A glutamine on one of the target's loops anchored the site we'll be looking at, offering hydrogen bonds to the binder's backbone amid a spread of hydrophobic side chains. The target was a DUF4440 domain-containing protein from Xanthobacteraceae, possibly just one domain of it.

Here is the target: MSDKAPADDDRTGDSRADDLAGVETAERRLRDAALHGDVAALDELLADDLIFVDQTGQFLSKEDDLAMHRTGALKLGALRFSDYRLRLLSPGVVLVVLRADASGRAAGEPFDAALRFSRVWRFEAGRWRVASAHSTFIA

And here is the starting design, a 68-residue minibinder: PLSPEERREIIREVQEFLAERRGRDLDSAELFRAMRELVYEIAERFGDEEDRREARNLAVLYMINFLL

A model of the two together, with the target as the first chain:
Amino acid sequence: MSDKAPADDDRTGDSRADDLAGVETAERRLRDAALHGDVAALDELLADDLIFVDQTGQFLSKEDDLAMHRTGALKLGALRFSDYRLRLLSPGVVLVVLRADASGRAAGEPFDAALRFSRVWRFEAGRWRVASAHSTFIA
Amino acid sequence: PLSPEERREIIREVQEFLAERRGRDLDSAELFRAMRELVYEIAERFGDEEDRREARNLAVLYMINFLL
């Protein structure tokens, strides 16, 4: 190992495993927060400069997502993540691709959907936050 | 059940609705009200209750953003 004072990005294989495990934990927190409409937890898990593109190609901000939960416009009754693919892109930056099966009510109407998500997690100020997300429908 | 053609028409109509509003600074409550109106207008085209429910579900899926 280096005897020099390390830079923030001077990581080893152990740091790689820590980043991947940290994002796996953050993904579980995200699922729980979304399922229960936990706006405070979502606020912690989403970057302030989040770029999100939804399944219809619409750009959304962090506040757009928080408002969906806060107002009750989106109320999940079930949410399951599966088919995970994680890739460390650089120290503190992890790509996650997964399948989400969701059901509940949207704008008061029942729905059931399967989505493919691509999310980029970034480690900042001691925590993992979603910096970018994109979804598409799965048939 | 809806035919594949009926499903494609519903999706296209919803996407046109959203495209007209994309990039505009719209009030969230007004947007959701307009979405709900379109959902019911679409469903009214079908006489069978099962088809009406399927149509509403499909329209909502293409209107509501999901960050999960």
């Amino acid at each position: 190992m280096s005897d020099k004072a390390p830079a923030d990005d001077d990581r080893t294989g152990d740091s790689r495993a820590d980043d991947l495990a940290g994002v796996e934990t953050a993904e579980r927190r995200l699922r729980d927060a979304a399922l229960h409409g936990d706006v405070a937890a979502l606020d912690e898990l989403l970057a302030d400069d989040l770029i999100f593109v939804d399944q219809t190609g619409q750009f959304l901000s962090k506040e757009d997502d928080l408002a969906m939960h806060r107002t009750g416009a989106l109320k999940l009754g079930a949410l399951r993540f599966s088919d995970y693919r994680l890739r460390l892109l650089s120290p503190g930056v992890v790509l996650v691709v997964l399948r989400a099966d969701a059901s509940g009510r949207a704008a008061g109407e029942p729905f059931d959907a399967a989505l493919r998500f691509s999310r980029v997690w970034r480690f900042e100020a001691g925590r993992w936050r979603v910096a970018s997300a994109h979804s598409t429908f799965i048939a | 059940p809806l035919s594949p053609e009926e499903r494609r028409e519903i999706i296209r109509e919803v996407q046109e609705f959203l495209a007209e509003r994309r990039g505009r600074d719209l009030d969230s409550a007004e947007l959701f009200r307009a979405m709900r109106e379109l959902v019911y207008e679409i469903a009214e085209r079908f006489g069978d209750e099962e088809d009406r429910r399927e149509a509403r579900n499909l329209a909502v899926l293409y209107m509501i953003n999901f960050l999960l």

That glutamine was Gln55, and the binder met it with the end of its third helix and a short tail. Every structure here was modeled, and every statement about binding is a prediction from those models, never a measurement. A script chose the mutations, each time altering the best design so far, which I'll call the parent sequence.

## Mutant 1: R56N+N65Y+L67K

Computed against the parent sequence, R56N+N65Y+L67K was negative for binding. The binder's Arg56 had made a salt bridge with the target's Glu109, Asn65 had touched its Asp54 and Leu60, and Leu67 its Leu46, Phe52 and Asp65. Lysine may have suited that largely greasy spot poorly, but the mutant could not be placed reliably, so the cause stayed open.

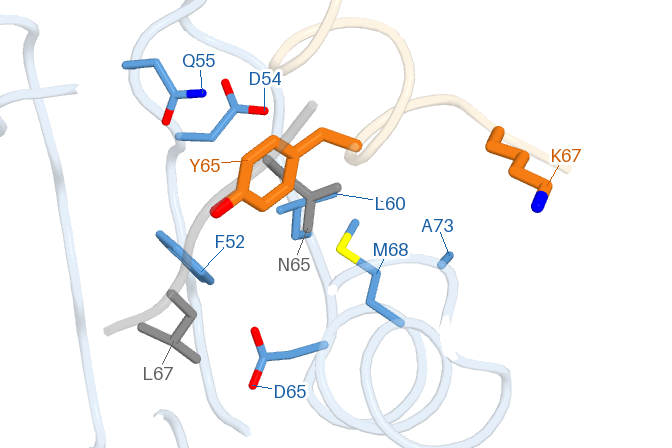
N65Y and L67K near target Phe52, Asp54 and Asp65, with old side chains gray, new ones orange and target residues blue. Here and below, any dashes link polar atoms that lie close in one sampled model; the text counts only contacts that most of the models share.

## Mutant 2: L61W

For L61W, we expected weaker binding than the parent's. Leucine had rested against the target's Phe111 and Phe137, its backbone bonded to Gln55. Tryptophan gave no trustworthy pose, perhaps because its double ring was too bulky there.

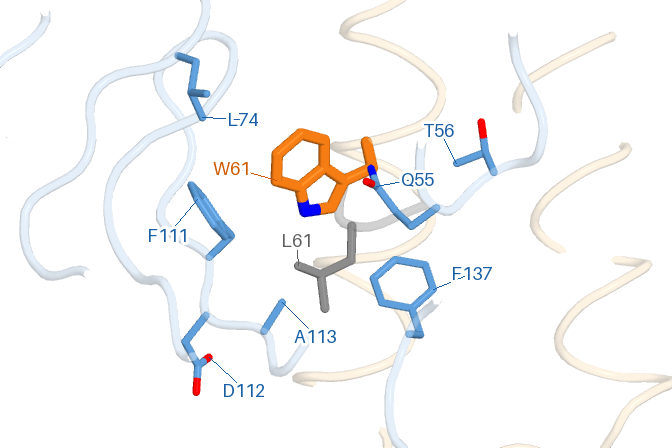
L61W with target Gln55, Phe111 and Phe137.

## Mutant 3: L68H

We scored L68H, and the predicted verdict was neutral. The binder's last residue left the target's Leu76, Leu79, Phe81 and Phe117, settling by Ala34 and Leu42 and hydrogen-bonding to Asp65 and His69. New polar bonds may have offset the lost hydrophobic contact. The parent stayed.

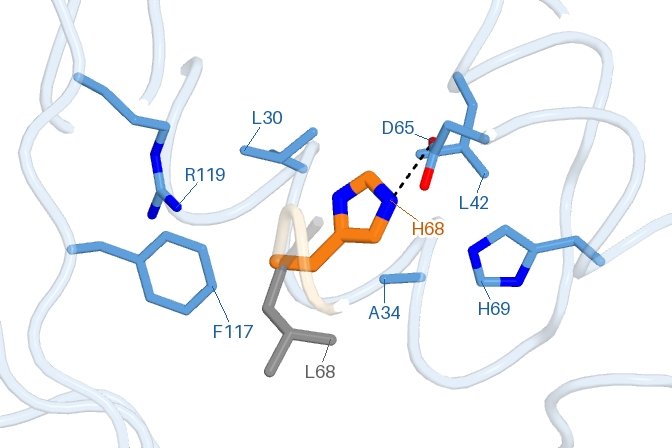
L68H with target Asp65, His69 and Phe117.

## Mutant 4: R36K+N65K

R36K+N65K computed as flat for binding. Binder position 36 only grazed the target with either side chain, while Lys65 kept the target's Leu60 and let go of Asp54. Little else changed, and neither mutation was kept.

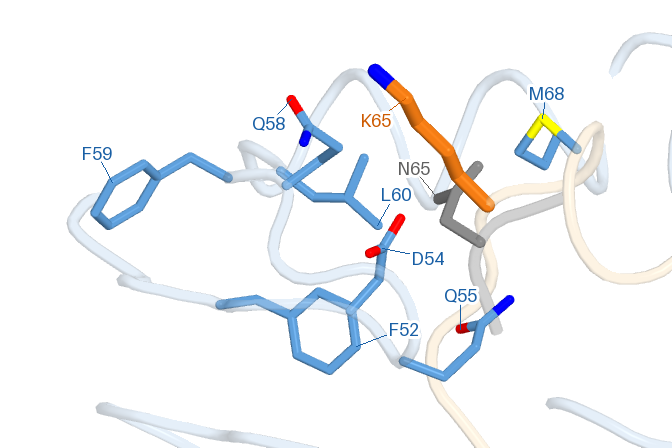
N65K with target Asp54 and Leu60.

## Mutant 5: S28L+L67P

With S28L+L67P, we expected far stronger binding, and it became the parent sequence. Leu28 reached the target's Thr71, where serine had made no lasting contact. Pro67 exchanged the target's Leu46 and Phe52 for Met68, His69 and Leu74, still touching Asp65. Added hydrophobic contact and a stiffer tail could both have helped, even as the binder's Arg56 lost its salt bridge.

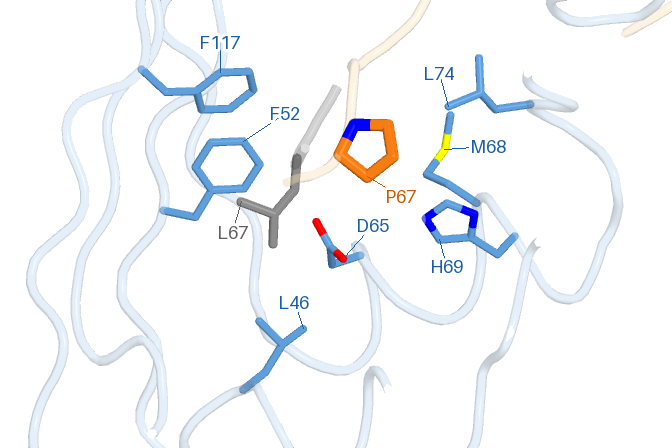
L67P with target Asp65, Met68, His69 and Leu74.

## Mutant 6: I64T

The modeled verdict on I64T was a gain, and we carried it forward. Threonine kept the backbone bond to the target's Gln55 and the contact with Ala106, giving up Met68. The contacts alone didn't explain the gain, though a smaller, more polar residue may have suited this turn.

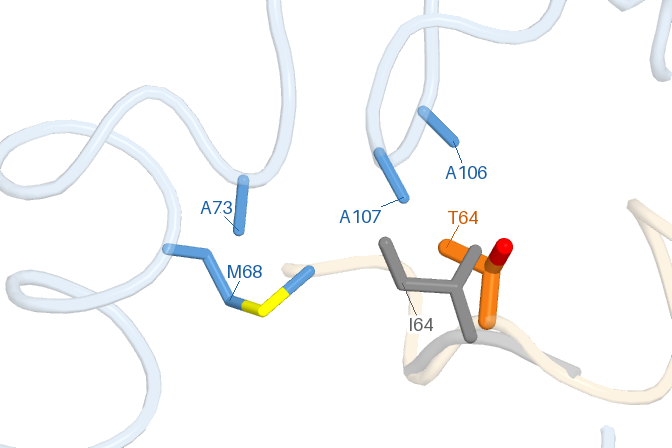
I64T with target Met68 and Ala106.

## Mutant 7: F32N+N57L+L61F

Against the new parent, F32N+N57L+L61F computed as strongly negative, with no dependable pose. Phe32 had covered the target's Ala73 and Ala107, Asn57 had bonded to the backbone of its Asp112, and Leu61 had fitted against Phe111, Ala113 and Phe137. Lost packing, a lost hydrogen bond or crowding could each have been responsible.

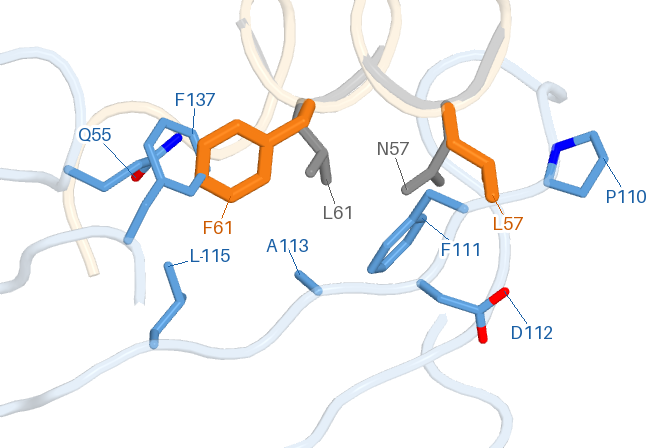
L61F and N57L laid onto the earlier design's pose, with target Phe111, Asp112 and Phe137.

## Mutant 8: T64I+F66V+P67F

For T64I+F66V+P67F, we expected much weaker binding. Ile64 undid the previous gain's mutation. Val66 still met the target's Phe111 and Leu115 but no longer Leu74, and Phe67 traded its Met68 and His69 for Phe52. The three effects couldn't be separated.

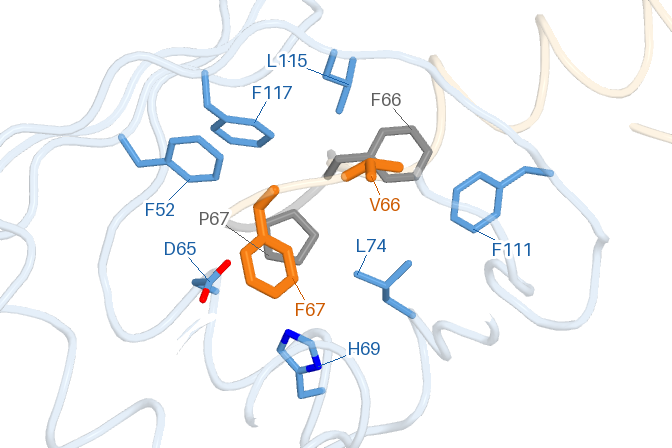
F66V and P67F with target Phe52, His69, Leu74 and Phe111.

## Mutant 9: F66L

Scored alone, F66L was a predicted loss. Leucine held on to the target's Gln55, Phe111 and Leu115 and added a backbone bond to Gln55, but fell short of Leu74. The broad aromatic ring probably filled this pocket better.

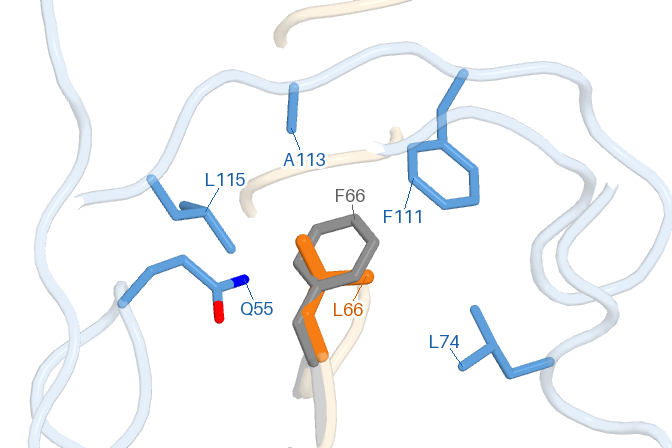
F66L with target Leu74, Phe111 and Leu115.

## Mutant 10: V60T

The computed effect of V60T was sharply negative. Valine had touched the target's Glu109 and Phe111, and threonine kept only Glu109. The two are nearly the same shape, which suggests that a hydroxyl was a poor replacement for a methyl beside that ring.

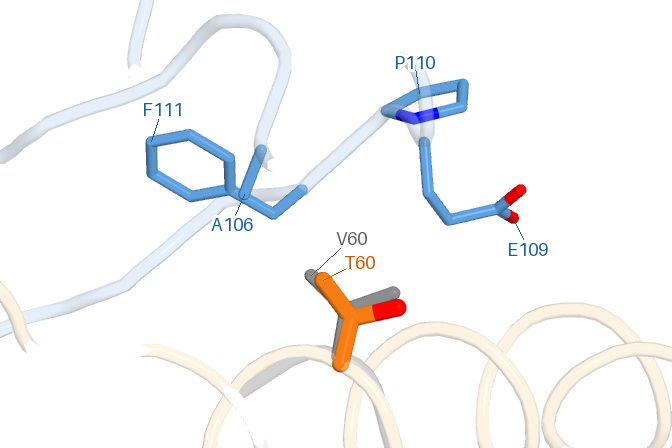
V60T with target Glu109 and Phe111.

## Mutant 11: N65P

We expected N65P to bind far more weakly than the parent. Asparagine now hydrogen-bonded to the target's Asp54, and proline lost that bond while keeping Leu60 and adding Met68. Since lysine had been tolerated earlier, proline's constraint on the backbone may also have mattered.

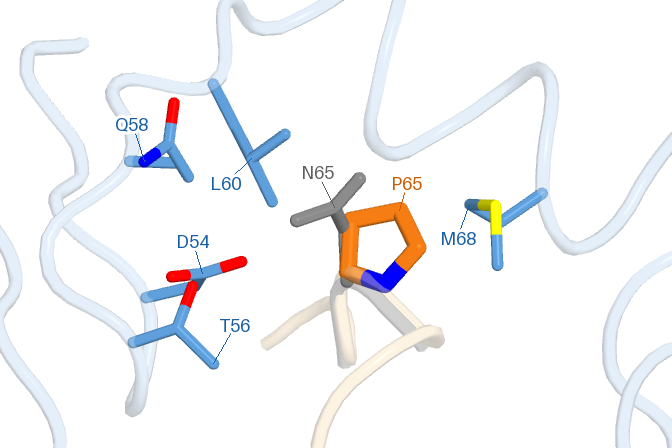
N65P with target Asp54, Leu60 and Met68.

## Mutant 12: V60I+Y62F

For V60I+Y62F, the modeled verdict was a large loss. Ile60 still touched the target's Glu109 and Phe111, Phe62 still touched its Phe137, and only the binder's Val39 slipped off Glu109. These contacts didn't account for so large a drop.

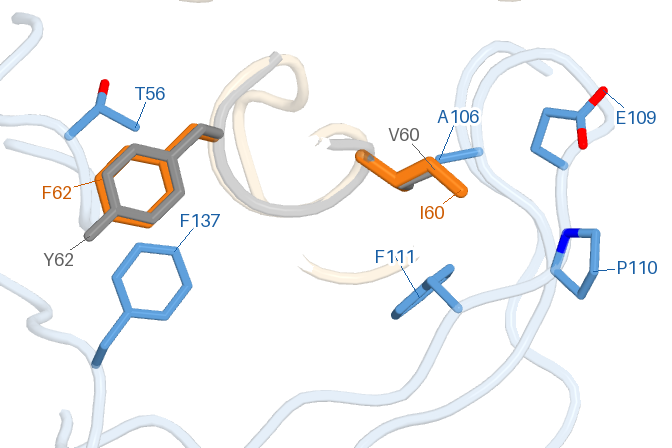
V60I and Y62F with target Glu109, Phe111 and Phe137.

## Mutant 13: F32V+F66I+P67N

F32V+F66I+P67N computed as heavily negative for binding. Val32 lost the target's Ala73 and only brushed Ala107, Ile66 lost its Leu74, and the binder's Leu68 left Leu46, Leu50 and Phe52. Asn67 hydrogen-bonded to the target's Asp65 and His69, apparently too little to repay the lost packing.

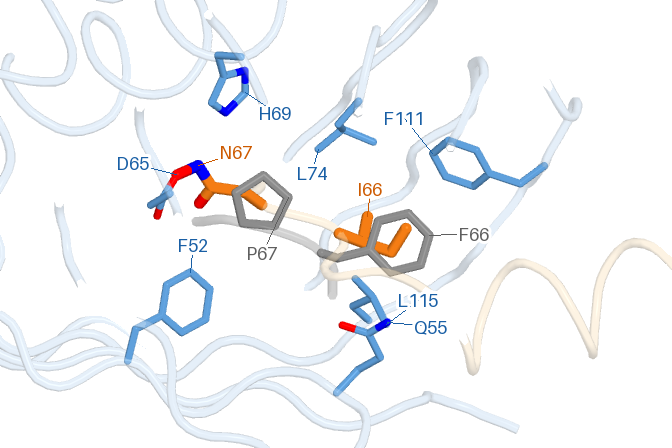
F66I and P67N with target Asp65, His69 and Leu74.

## Mutant 14: Y40R+L61I+L68V

For Y40R+L61I+L68V, we expected stronger binding, and it became the parent sequence. Binder position 40 had no stable contact before or after. Ile61 kept the target's Gln55, Phe111 and Phe137 but dropped Ala113. Leu68 had by now moved to a pocket formed by the target's Leu46, Phe52, Val130 and Ala133, and valine stayed there, shedding Leu50 and Phe117 while packing against Asp65. Compact branched side chains may have fitted more comfortably, but no single mutation could take the credit.

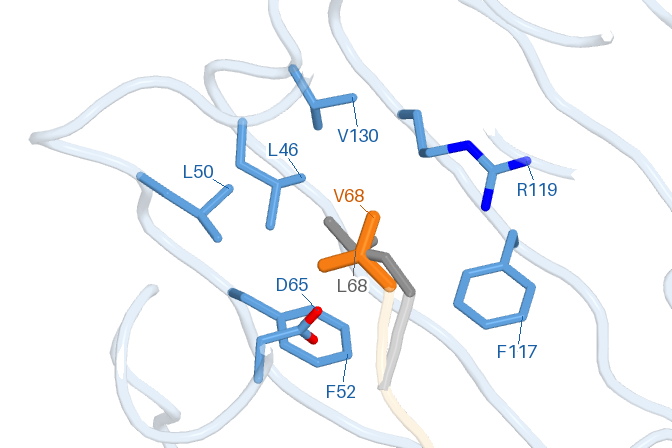
L68V with target Leu46, Phe52, Asp65 and Val130.

## Mutant 15: L18N+E44R+Y62H

We scored L18N+E44R+Y62H as neutral for predicted binding and kept the parent. Binder positions 18 and 44 made no lasting contact with the target. His62 leaned on its Phe137 as tyrosine had, so a smaller polar ring seemed to suffice.

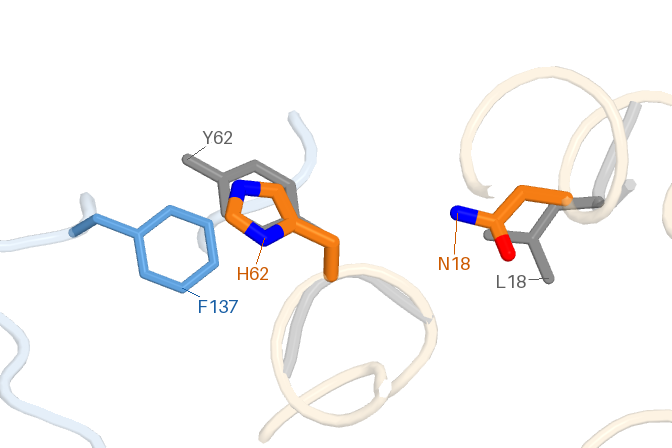
Y62H and L18N, with target Phe137.

## Mutant 16: A29E+T64M

Computed against the parent, A29E+T64M was strongly negative. Binder position 29 stayed clear of the target. Met64 kept the target's Gln55 and Ala106 and reached Ala73, while the binder's Met35 lost Ala107. As with isoleucine, a larger hydrophobic residue may have fitted poorly at 64, though Glu29 could have contributed.

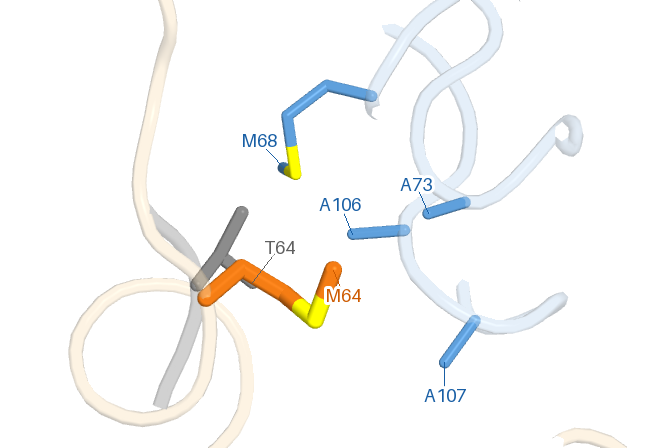
T64M with target Ala73, Ala106 and Ala107.

## Mutant 17: I61M

For I61M, we expected weaker binding. Methionine kept the target's Gln55 and Phe137 but exchanged Phe111 for Ala113. The flexible, unbranched chain probably packed less well between the two rings.

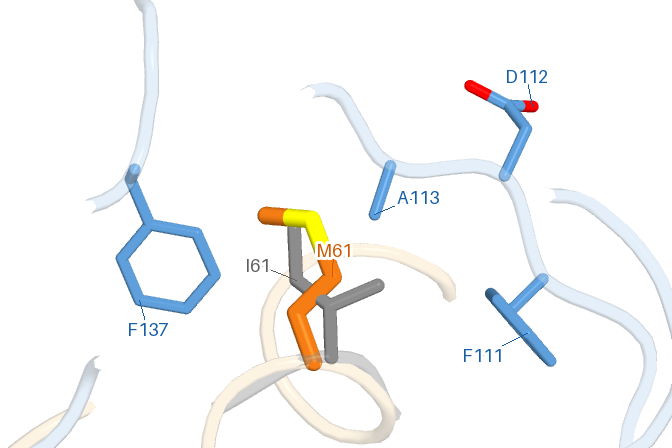
I61M with target Phe111, Ala113 and Phe137.

## Mutant 18: N65P+V68F

The predicted verdict on N65P+V68F was a loss. Pro65 again gave up the bond to the target's Asp54, and the binder's Phe66 lost its backbone bond to Gln55. Phe68 abandoned valine's pocket for one lined by the target's Leu76, Leu79, Leu115 and Phe117. Proline had been costly alone, so phenylalanine wasn't necessarily to blame.

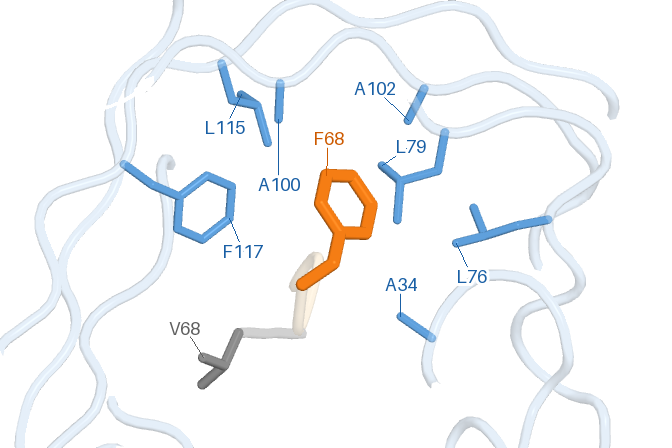
V68F with target Leu76, Leu79, Leu115 and Phe117.

## Mutant 19: F66L

On this parent, F66L again computed as negative for binding. Leucine retained the target's Gln55, Phe111 and Leu115 but lost Leu74 and Ala113, further suggesting that the pocket needed the ring's reach.

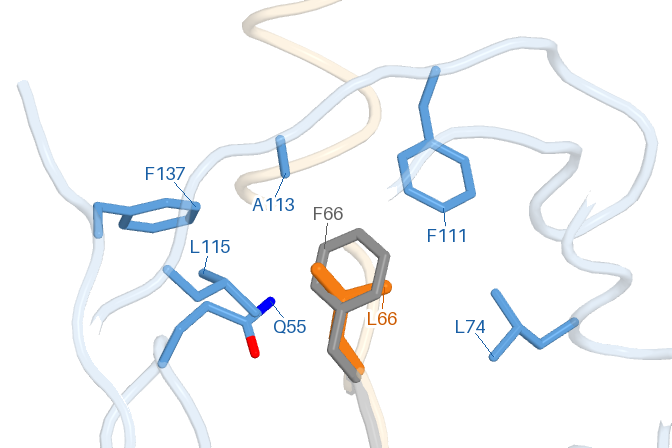
F66L with target Leu74, Phe111, Ala113 and Leu115.

## What the predictions favored

The best design was mutant 14, carrying S28L, Y40R, L61I, I64T, L67P and L68V. Its interface was modeled confidently, and its predicted binding was far stronger than the starting design's.

Its sequence was: PLSPEERREIIREVQEFLAERRGRDLDLAELFRAMRELVREIAERFGDEEDRREARNLAVIYMTNFPV

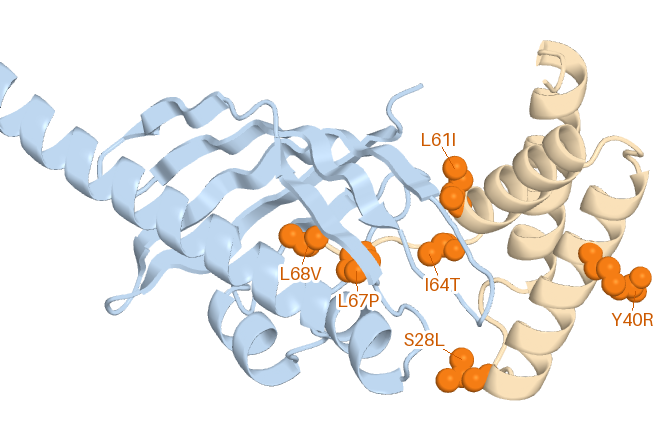
The whole final complex, target pale blue and binder pale orange, with side chains that differ from the start as orange spheres.

The predictions favored a binder whose residues 60 to 68 carried most of the interface, with backbone bonds to the target's Gln55 from positions 61, 64 and 66. They favored phenylalanine at 66, spanning the target's Leu74, Phe111 and Leu115, with valine at 60 and isoleucine or leucine at 61 against its Phe111. The tail did best with a small threonine at 64, asparagine at 65 bonded to the target's Asp54, proline at 67 and a compact valine at 68. Leu28, Phe32 and Asn57 supported this core, although those three, like Pro67 and Val68, were only tested in combinations.

The changes to avoid, by these predictions, were an aliphatic residue at 66, a hydroxyl at 60, tryptophan or methionine at 61, larger hydrophobic residues at 64, and proline at 65.